Reshaping a nanobody against the flagellar protein FliT

The starting design was a 115-residue nanobody that sat against the helices of FliT from Enterobacter agglomerans, using mainly its CDR1 and CDR2 loops. Any effect on binding described here is a computed prediction, as is every structure, and nothing was measured. Numbering runs sequentially along each chain, without an antibody scheme.

Target sequence: MPHNALLQTEDLLASSTELLAFATAEDWVNFGELMPQYMLRLQALCNVCFALNDPDAQAQIKPVMLRLQAQHDAVISHTRNRLDQLSYAVTSLQKSRNTARAYSDF

Starting nanobody: QVQLVESGGGLVQAGGSLRLSCAASGFIFSRNSMYWYRQAPGKEREWVAAISILGKIKEYADSVKGRFTISRDNAKNTVYLQMNSLKPEDTAVYYCYVDVGRDYWGQGTQVTVSA

Co-folded model of the target and the binder:
């Protein structure tokens, strides 16, 4: 059990790497299919980590969690950029047809 | 839907070796950690080994560390447990396990280690 959190963290690192690869390839279908499970597993890991009482286990986990946080931030950045691209495209189409209000509420 | 089918159990003398296999289907195998558990008669089911989705992290219960090796082949959707230096206390039904939002267990394979 004390190594279960470390194994889960390494699995989330692998999943975040896959999400980043999907974003880079603009494979938003597979990105969207993996993202909900990734977020649920991330929340579950956070709950397990808050329950850890072993200082040695906490010390082993910390550097892997920092790496995961960095990859997670990159996943979120790609998501925001994609939403901005879609918002810009919708605004441009609406301006072409009419001066109707744009879908632009990021 | 999700199926886990263990094989490779049997009767072996103490000091011997066995290799268990677990064939998996009905979920994306390469996106899920895999686990081995065992249950001796009259005892609670206990964790034995775990392997991460890429196979980079392998974890073992203290009672089997150094004797058992977990591995996986993502192309074949199969997880393995190589059991060496078997002892009578390793006698149990061995189960493959995965959590894909729900717990799924195989039917188990019997391992019997005679003195």
């Amino acid at each position: 059990m004390p190594h279960n959190a470390l194994l889960q963290t390494e699995d989330l690192l692998a999943s975040s790497t896959e999400l980043l690869a999907f974003a880079t390839a603009e494979d938003w279908v597979n990105f969207g299919e993996l993202m909900p499970q990734y977020m649920l597993r991330l929340q579950a890991l956070c709950n397990v980590c808050f329950a850890l009482n072993d200082p040695d286990a906490q010390a082993q986990i910390k550097p892997v969690m920092l790496r995961l946080q960095a990859q997670h931030d990159a996943v979120i950045s790609h998501t925001r950029n994609r939403l901005d691209q879609l918002s810009y495209a919708v605004t441009s189409l609406q301006k072409s047809r009419n001066t109707a209000r744009a879908y632009s509420d990021f | 839907q999700v199926q886990l089918v263990e094989s490779g159990g049997g009767l072996v003398q103490a000091g011997g070796s066995l290799r268990l296999s677990c064939a998996a289907s009905g979920f994306i195998f390469s996106r899920n950690s895999m686990y081995w558990y065992r249950q001796a008669p009259g005892k609670e089911r206990e964790w034995v080994a775990a392997i991460s989705i890429l196979g980079k992290i392998k974890e073992y219960a203290d009672s089997v560390k150094g004797r058992f090796t977990i591995s996986r082949d993502n192309a074949k959707n199969t997880v393995y447990l190589q059991m060496n230096s078997l002892k009578p206390e390793d006698t149990a039904v061995y189960y493959c396990y995965v959590d894909v939002g729900r717990d799924y267990w195989g039917q188990g394979t019997q391992v019997t280690v005679s003195a």

In CDR1, Arg31 formed a salt bridge with target Glu18, lay against Leu34 and made a backbone hydrogen bond to Arg41. Binder Asn32 and Ser33 hydrogen-bonded to target Arg41 and Asp11, respectively. In CDR2, Ser52, Ile53, Leu54 and Ile57 covered target Leu7, Glu10, Asp11 and Ala14, with a backbone hydrogen bond from Ile53 to Asp11. Each variant was built on and compared with the best design so far, called the parent. All changes were to the nanobody.

The first variant combined A50H, I51G and I57F in CDR2. Ala50 and Ile51 had only grazed target Leu7, while Ile57 rested on Leu7 and Glu10. It ranked worse and could not be placed reliably on FliT. Added bulk or a glycine-loosened strand might have been responsible.

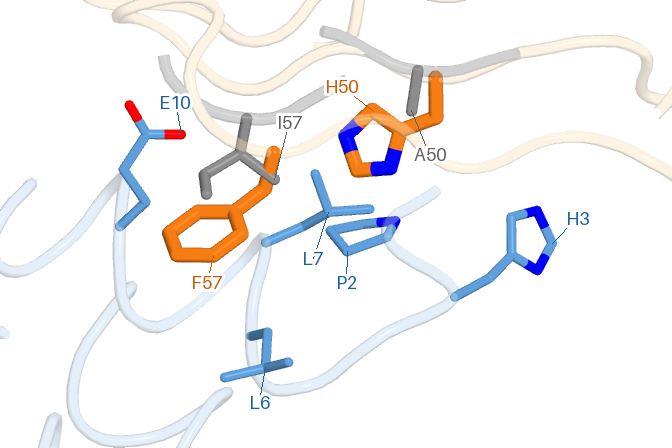
I57F and A50H near target Leu7 and Glu10, with old side chains gray, new ones orange and target residues blue. Dashes in these pictures mark polar contacts in a single prediction; the description keeps to bonds found in a majority of the models.

Next came F29N and R31G in CDR1, with D99N in CDR3. Phe29 had no consistent contact, Arg31 reached target Glu18, Leu34 and Arg41, and Asp99 brushed Arg41. Computed binding went down, leaving the position uncertain. Glycine could not keep the salt bridge, though the other changes may also have mattered.

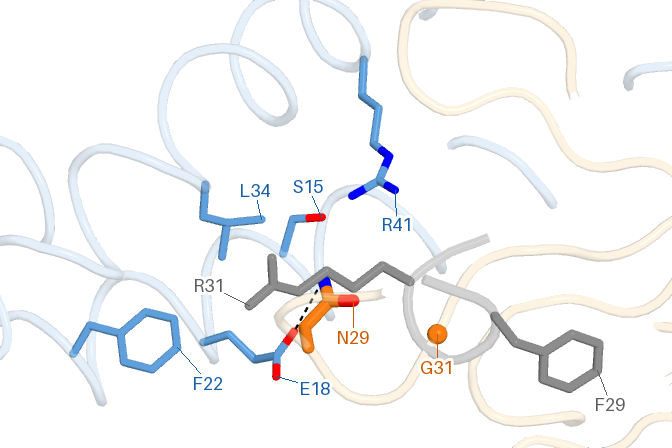
R31G and F29N with target Glu18, Leu34 and Arg41.

K56Y replaced a CDR2 lysine that had no lasting contact with FliT. The variant ranked worse. No dependable binding mode emerged, so the contacts offered no explanation.

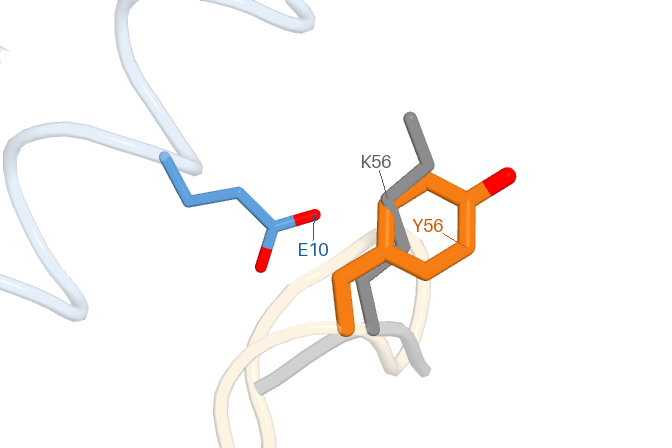
K56Y with target Glu10.

K56Y was then combined with I57V and E59K, also in CDR2. Ile57 had touched target Leu7 and Glu10, and Glu59 had skimmed His3 and Leu7. This variant was expected to be a stronger binder and became the parent. The nanobody shifted, laying Tyr56 across target Asp11, Ala14, Ser15, Glu18 and Leu34, with a backbone hydrogen bond to Asp11. Val57 touched Leu7, Glu10 and Asp11, while Lys59 met Pro2 and Leu7 and formed a salt bridge with Glu10.

Elsewhere, binder Ser33 and Ser52 gained hydrogen bonds to target Asn4 and Asp11, respectively, and framework Trp47 reached Met1. Binder Arg31 lost its salt bridge, and both it and Asn32 lost their hydrogen bonds to Arg41. Reversing the charge near Glu10 plausibly helped, but the gain belonged to the combination, since tyrosine alone had ranked worse.

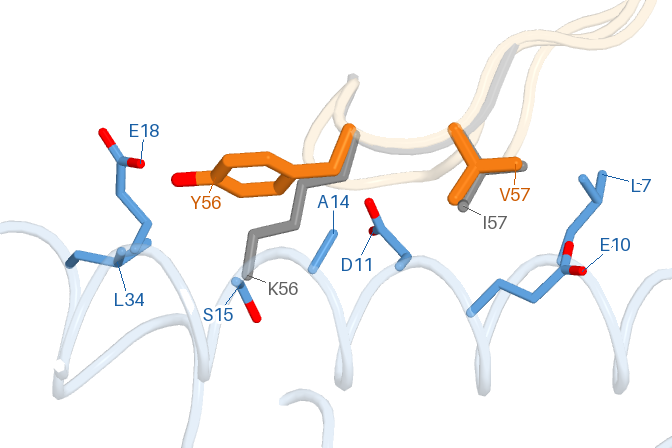
K56Y and I57V near target Leu7, Asp11, Ala14 and Glu18, with the old binder laid onto the new pose.

R31D, L54H and V57R followed. Arg31 now lay against the like-charged target Arg41, Leu54 touched Asp11 and Arg41 with a backbone hydrogen bond to Asp11, and Val57 covered Leu7, Glu10 and Asp11. The set was predicted to be very damaging and gave no trustworthy placement. Crowding around CDR2 was one possible cause.

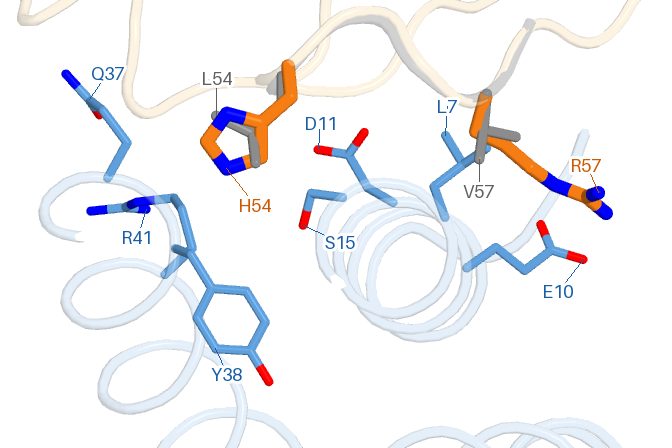
V57R and L54H near target Leu7, Asp11 and Arg41, laid onto the parent's pose.

Y35W enlarged a CDR1 aromatic that rested on target Met1 and Leu7. Computed binding went up sharply, and the change was carried forward. Trp35 contacted Met1, Pro2 and Asn4, and binder Tyr37 also reached Met1. The broader ring probably gave FliT's largely nonpolar N-terminal tip a better surface to lie on.

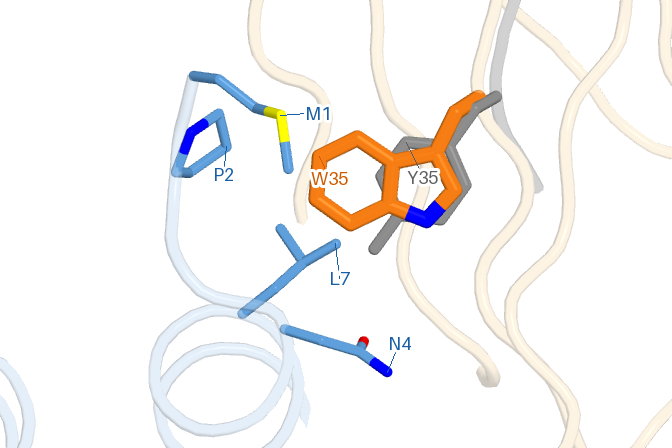
Y35W with target Met1, Pro2, Asn4 and Leu7.

S52Y, L54Q and V57H altered the CDR2 residues around target Asp11. Ser52 had hydrogen-bonded to it and touched Leu7, Leu54 spanned Asp11 and Arg41, and Val57 met Leu7, Glu10 and Asp11. The variant ranked far worse, with no settled pose. Rings may not have fitted where serine and valine sat, though no change was isolated.

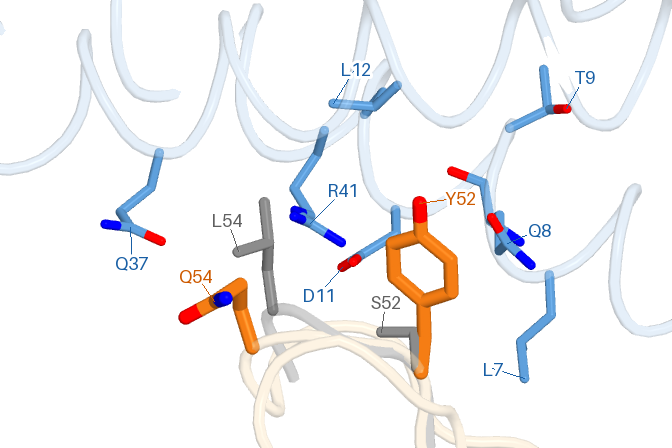
S52Y and L54Q near target Leu7, Asp11 and Arg41, laid onto the parent's pose.

S33T added a methyl group to the CDR1 serine that hydrogen-bonded to target Asn4. The result was expected to be a much weaker binder. Thr33 kept the bond, and target Leu7 lost contact with binder Ser52 while gaining it with Lys59. These small differences did not explain so large a drop.

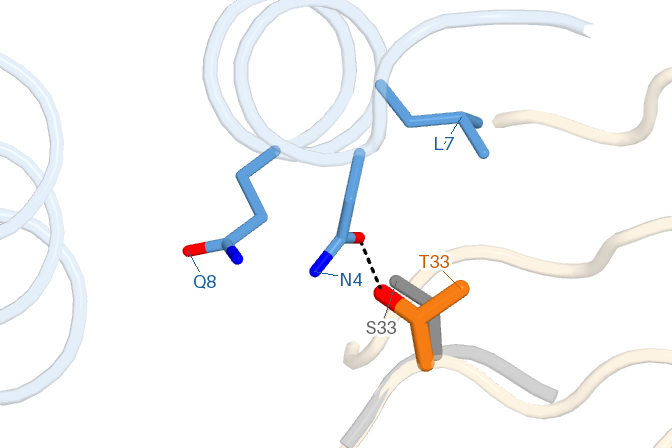
S33T with target Asn4, Leu7 and Gln8.

I53N put a polar amide in place of the CDR2 isoleucine that leaned on target Gln8 and Arg41 and made a backbone hydrogen bond to Asp11. Computed binding fell steeply, and the complex was poorly defined. Nonpolar bulk seemed to matter here.

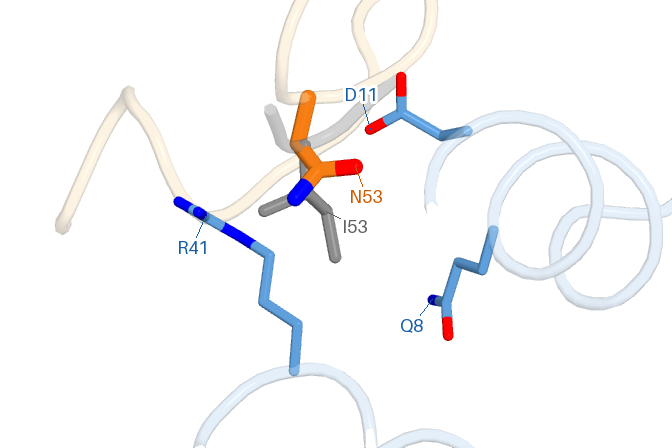
I53N with target Gln8, Asp11 and Arg41.

I53A instead trimmed that isoleucine to a methyl group. This ranked far worse too. The nanobody moved, Ala53 only grazed target Asp11 and Arg41, and binder Tyr56 lost a hydrogen bond it had made to Glu18 in the parent. The isoleucine probably helped seat the whole loop.

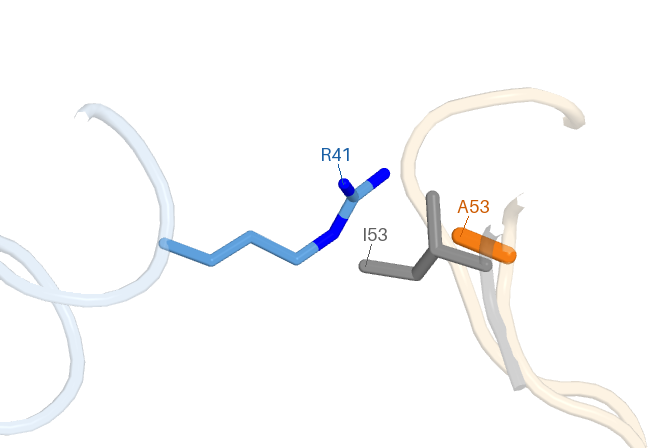
I53A near target Arg41, with the old binder laid onto the new pose.

Another variant joined R31N, Y56W and V57L. Arg31 had faced target Arg41, Val57 lay on Leu7, Glu10 and Asp11, and Tyr56 ran along Asp11, Ala14, Ser15 and Glu18. It was expected to be a far weaker binder and found no clear position. The two larger CDR2 side chains may have crowded the helix.

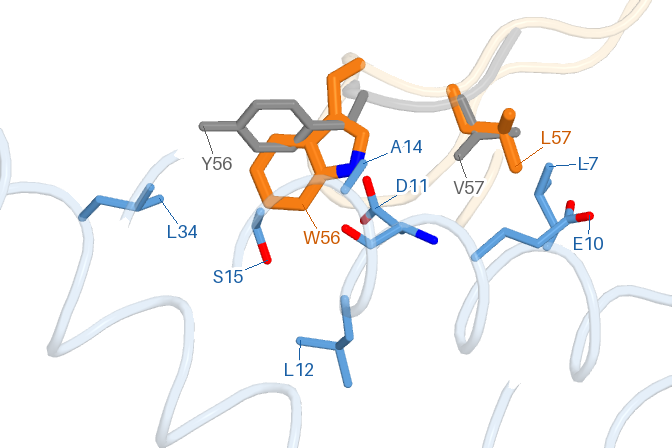
Y56W and V57L near target Leu7, Asp11 and Ala14, laid onto the parent's pose.

W35I swapped the ring against target Met1, Pro2 and Asn4 for a branched aliphatic side chain. It was predicted to be highly damaging, with no reliable model of the complex. Since tryptophan had also beaten tyrosine, a broad, flat surface appeared more useful than hydrophobicity alone.

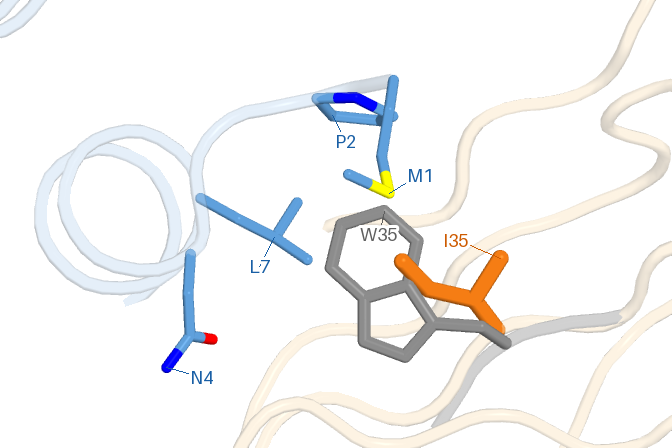
W35I with target Met1, Pro2, Asn4 and Leu7.

Y56K restored the original lysine where tyrosine covered target Ala14 and Ser15 and hydrogen-bonded to Asp11 and Glu18. Computed binding dropped heavily, and the placement became uncertain. Although unhelpful alone in the starting design, the tyrosine now seemed central to the shifted interface.

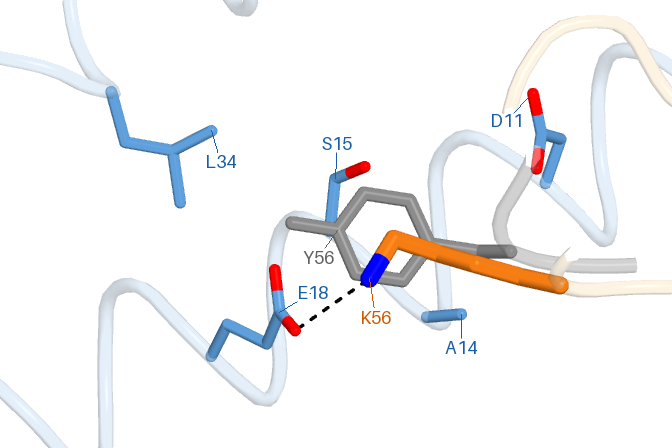
Y56K with target Asp11, Ala14, Ser15 and Glu18.

G55N gave a side chain to a CDR2 glycine that only brushed target Asp11. The variant ranked far worse and lacked a convincing pose. The turn may have needed glycine's backbone freedom, or had no spare room.

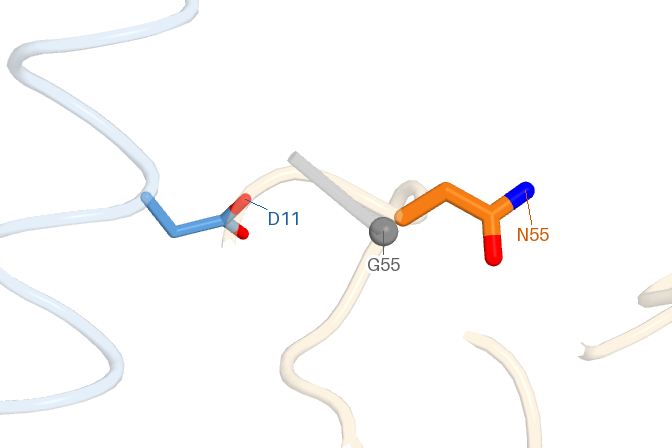
G55N near target Asp11, laid onto the parent's pose.

Y56R placed a long positive side chain where tyrosine stretched between target Asp11 and Glu18. A much weaker binder was predicted, without a dependable arrangement. As with lysine, complementary charge apparently could not replace the ring's fit against the helix.

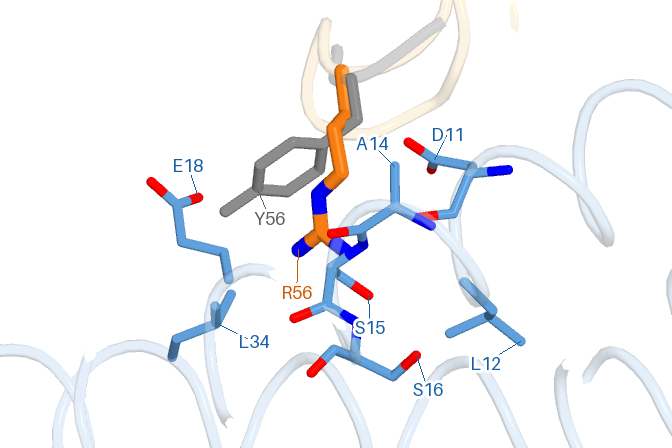
Y56R near target Asp11, Ala14 and Glu18, laid onto the parent's pose.

I53L, Y56F and V57I were conservative CDR2 changes. Ile53 had touched target Gln8 and Arg41, Tyr56 hydrogen-bonded to Glu18, and Val57 met Leu7, Glu10 and Asp11. Together they were predicted to be very damaging, and the pose was unresolved. Losing the hydroxyl or altering the aliphatic shapes could each have contributed.

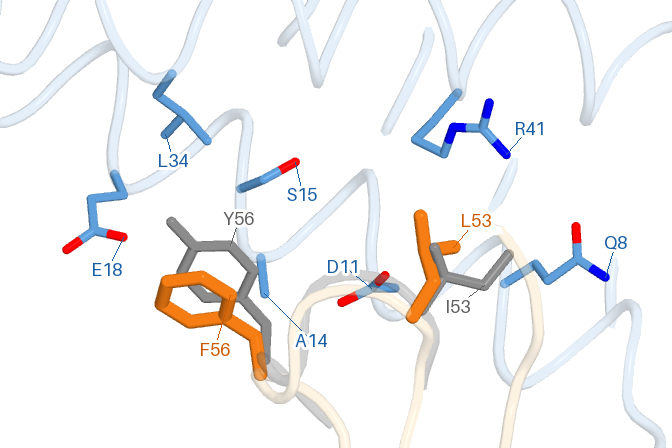
Y56F and I53L near target Gln8, Glu18 and Arg41, laid onto the parent's pose.

L54E introduced an acid where leucine touched target Asp11 and Arg41. Computed binding went far down. Glu54 kept the contact and backbone hydrogen bond with Asp11 but no longer met Arg41. Binder Ile53 lost its own bond to Asp11, and Ser52 left Leu7. Repulsion from Asp11 probably unsettled the loop.

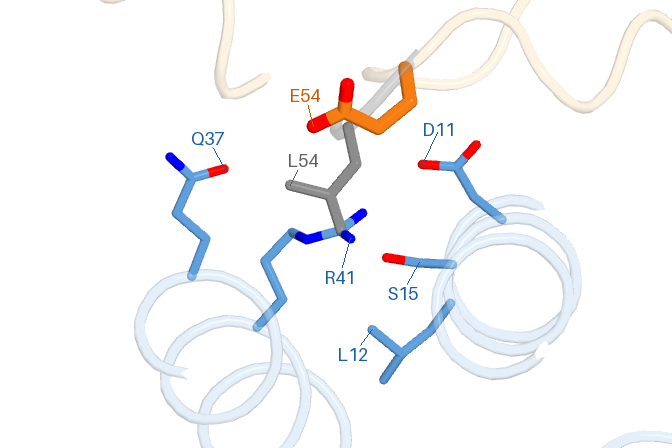
L54E with target Asp11, Gln37 and Arg41.

R31D, this time alone, reversed the charge of the CDR1 arginine lying against target Arg41. It was predicted to be advantageous and was kept. Asp31 formed a salt bridge with Arg41, apparently turning repulsion into attraction. This suggested that L54H, V57R or both had caused the earlier loss in the variant containing R31D.

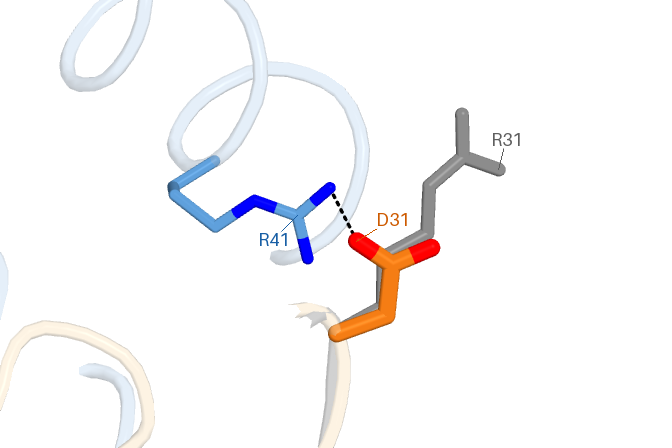
R31D with target Arg41.

That variant was the best overall, carrying R31D, Y35W, K56Y, I57V and E59K. It ranked far better than the starting design and had a confidently predicted interface.

Final nanobody: QVQLVESGGGLVQAGGSLRLSCAASGFIFSDNSMWWYRQAPGKEREWVAAISILGYVKKYADSVKGRFTISRDNAKNTVYLQMNSLKPEDTAVYYCYVDVGRDYWGQGTQVTVSA

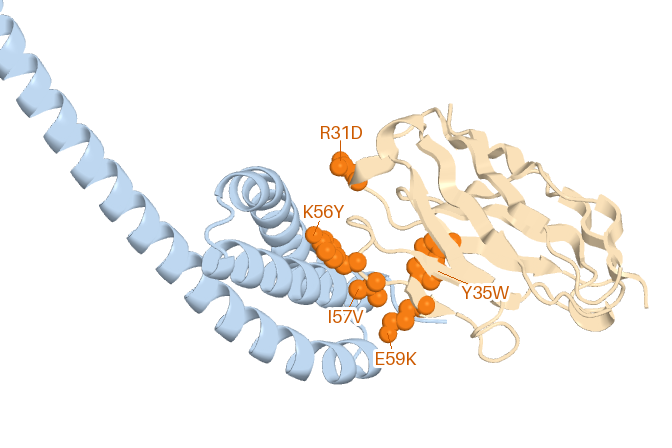
The final complex, with FliT pale blue, the nanobody pale orange and side chains that differed from the start as orange spheres.

Against FliT, the predictions favored a closely fitted CDR2 around target Asp11, with hydrogen bonds from binder Ser52 and backbone bonds involving Ile53, Leu54 and Tyr56. They favored branched nonpolar side chains at binder positions 53 and 54, glycine at 55, and tyrosine at 56 reaching target Glu18, in the company of compact Val57 and a Lys59 paired with Glu10. Outside that loop, they favored binder Trp35 and Trp47 against target Met1 and Pro2, a small Ser33 beside Asn4, and an acidic residue 31 opposite Arg41. They disfavored like charges facing Asp11 or Arg41, a smaller or polar residue 53, positive side chains at 56, loss of the ring at 35, and added bulk at 33 or 55.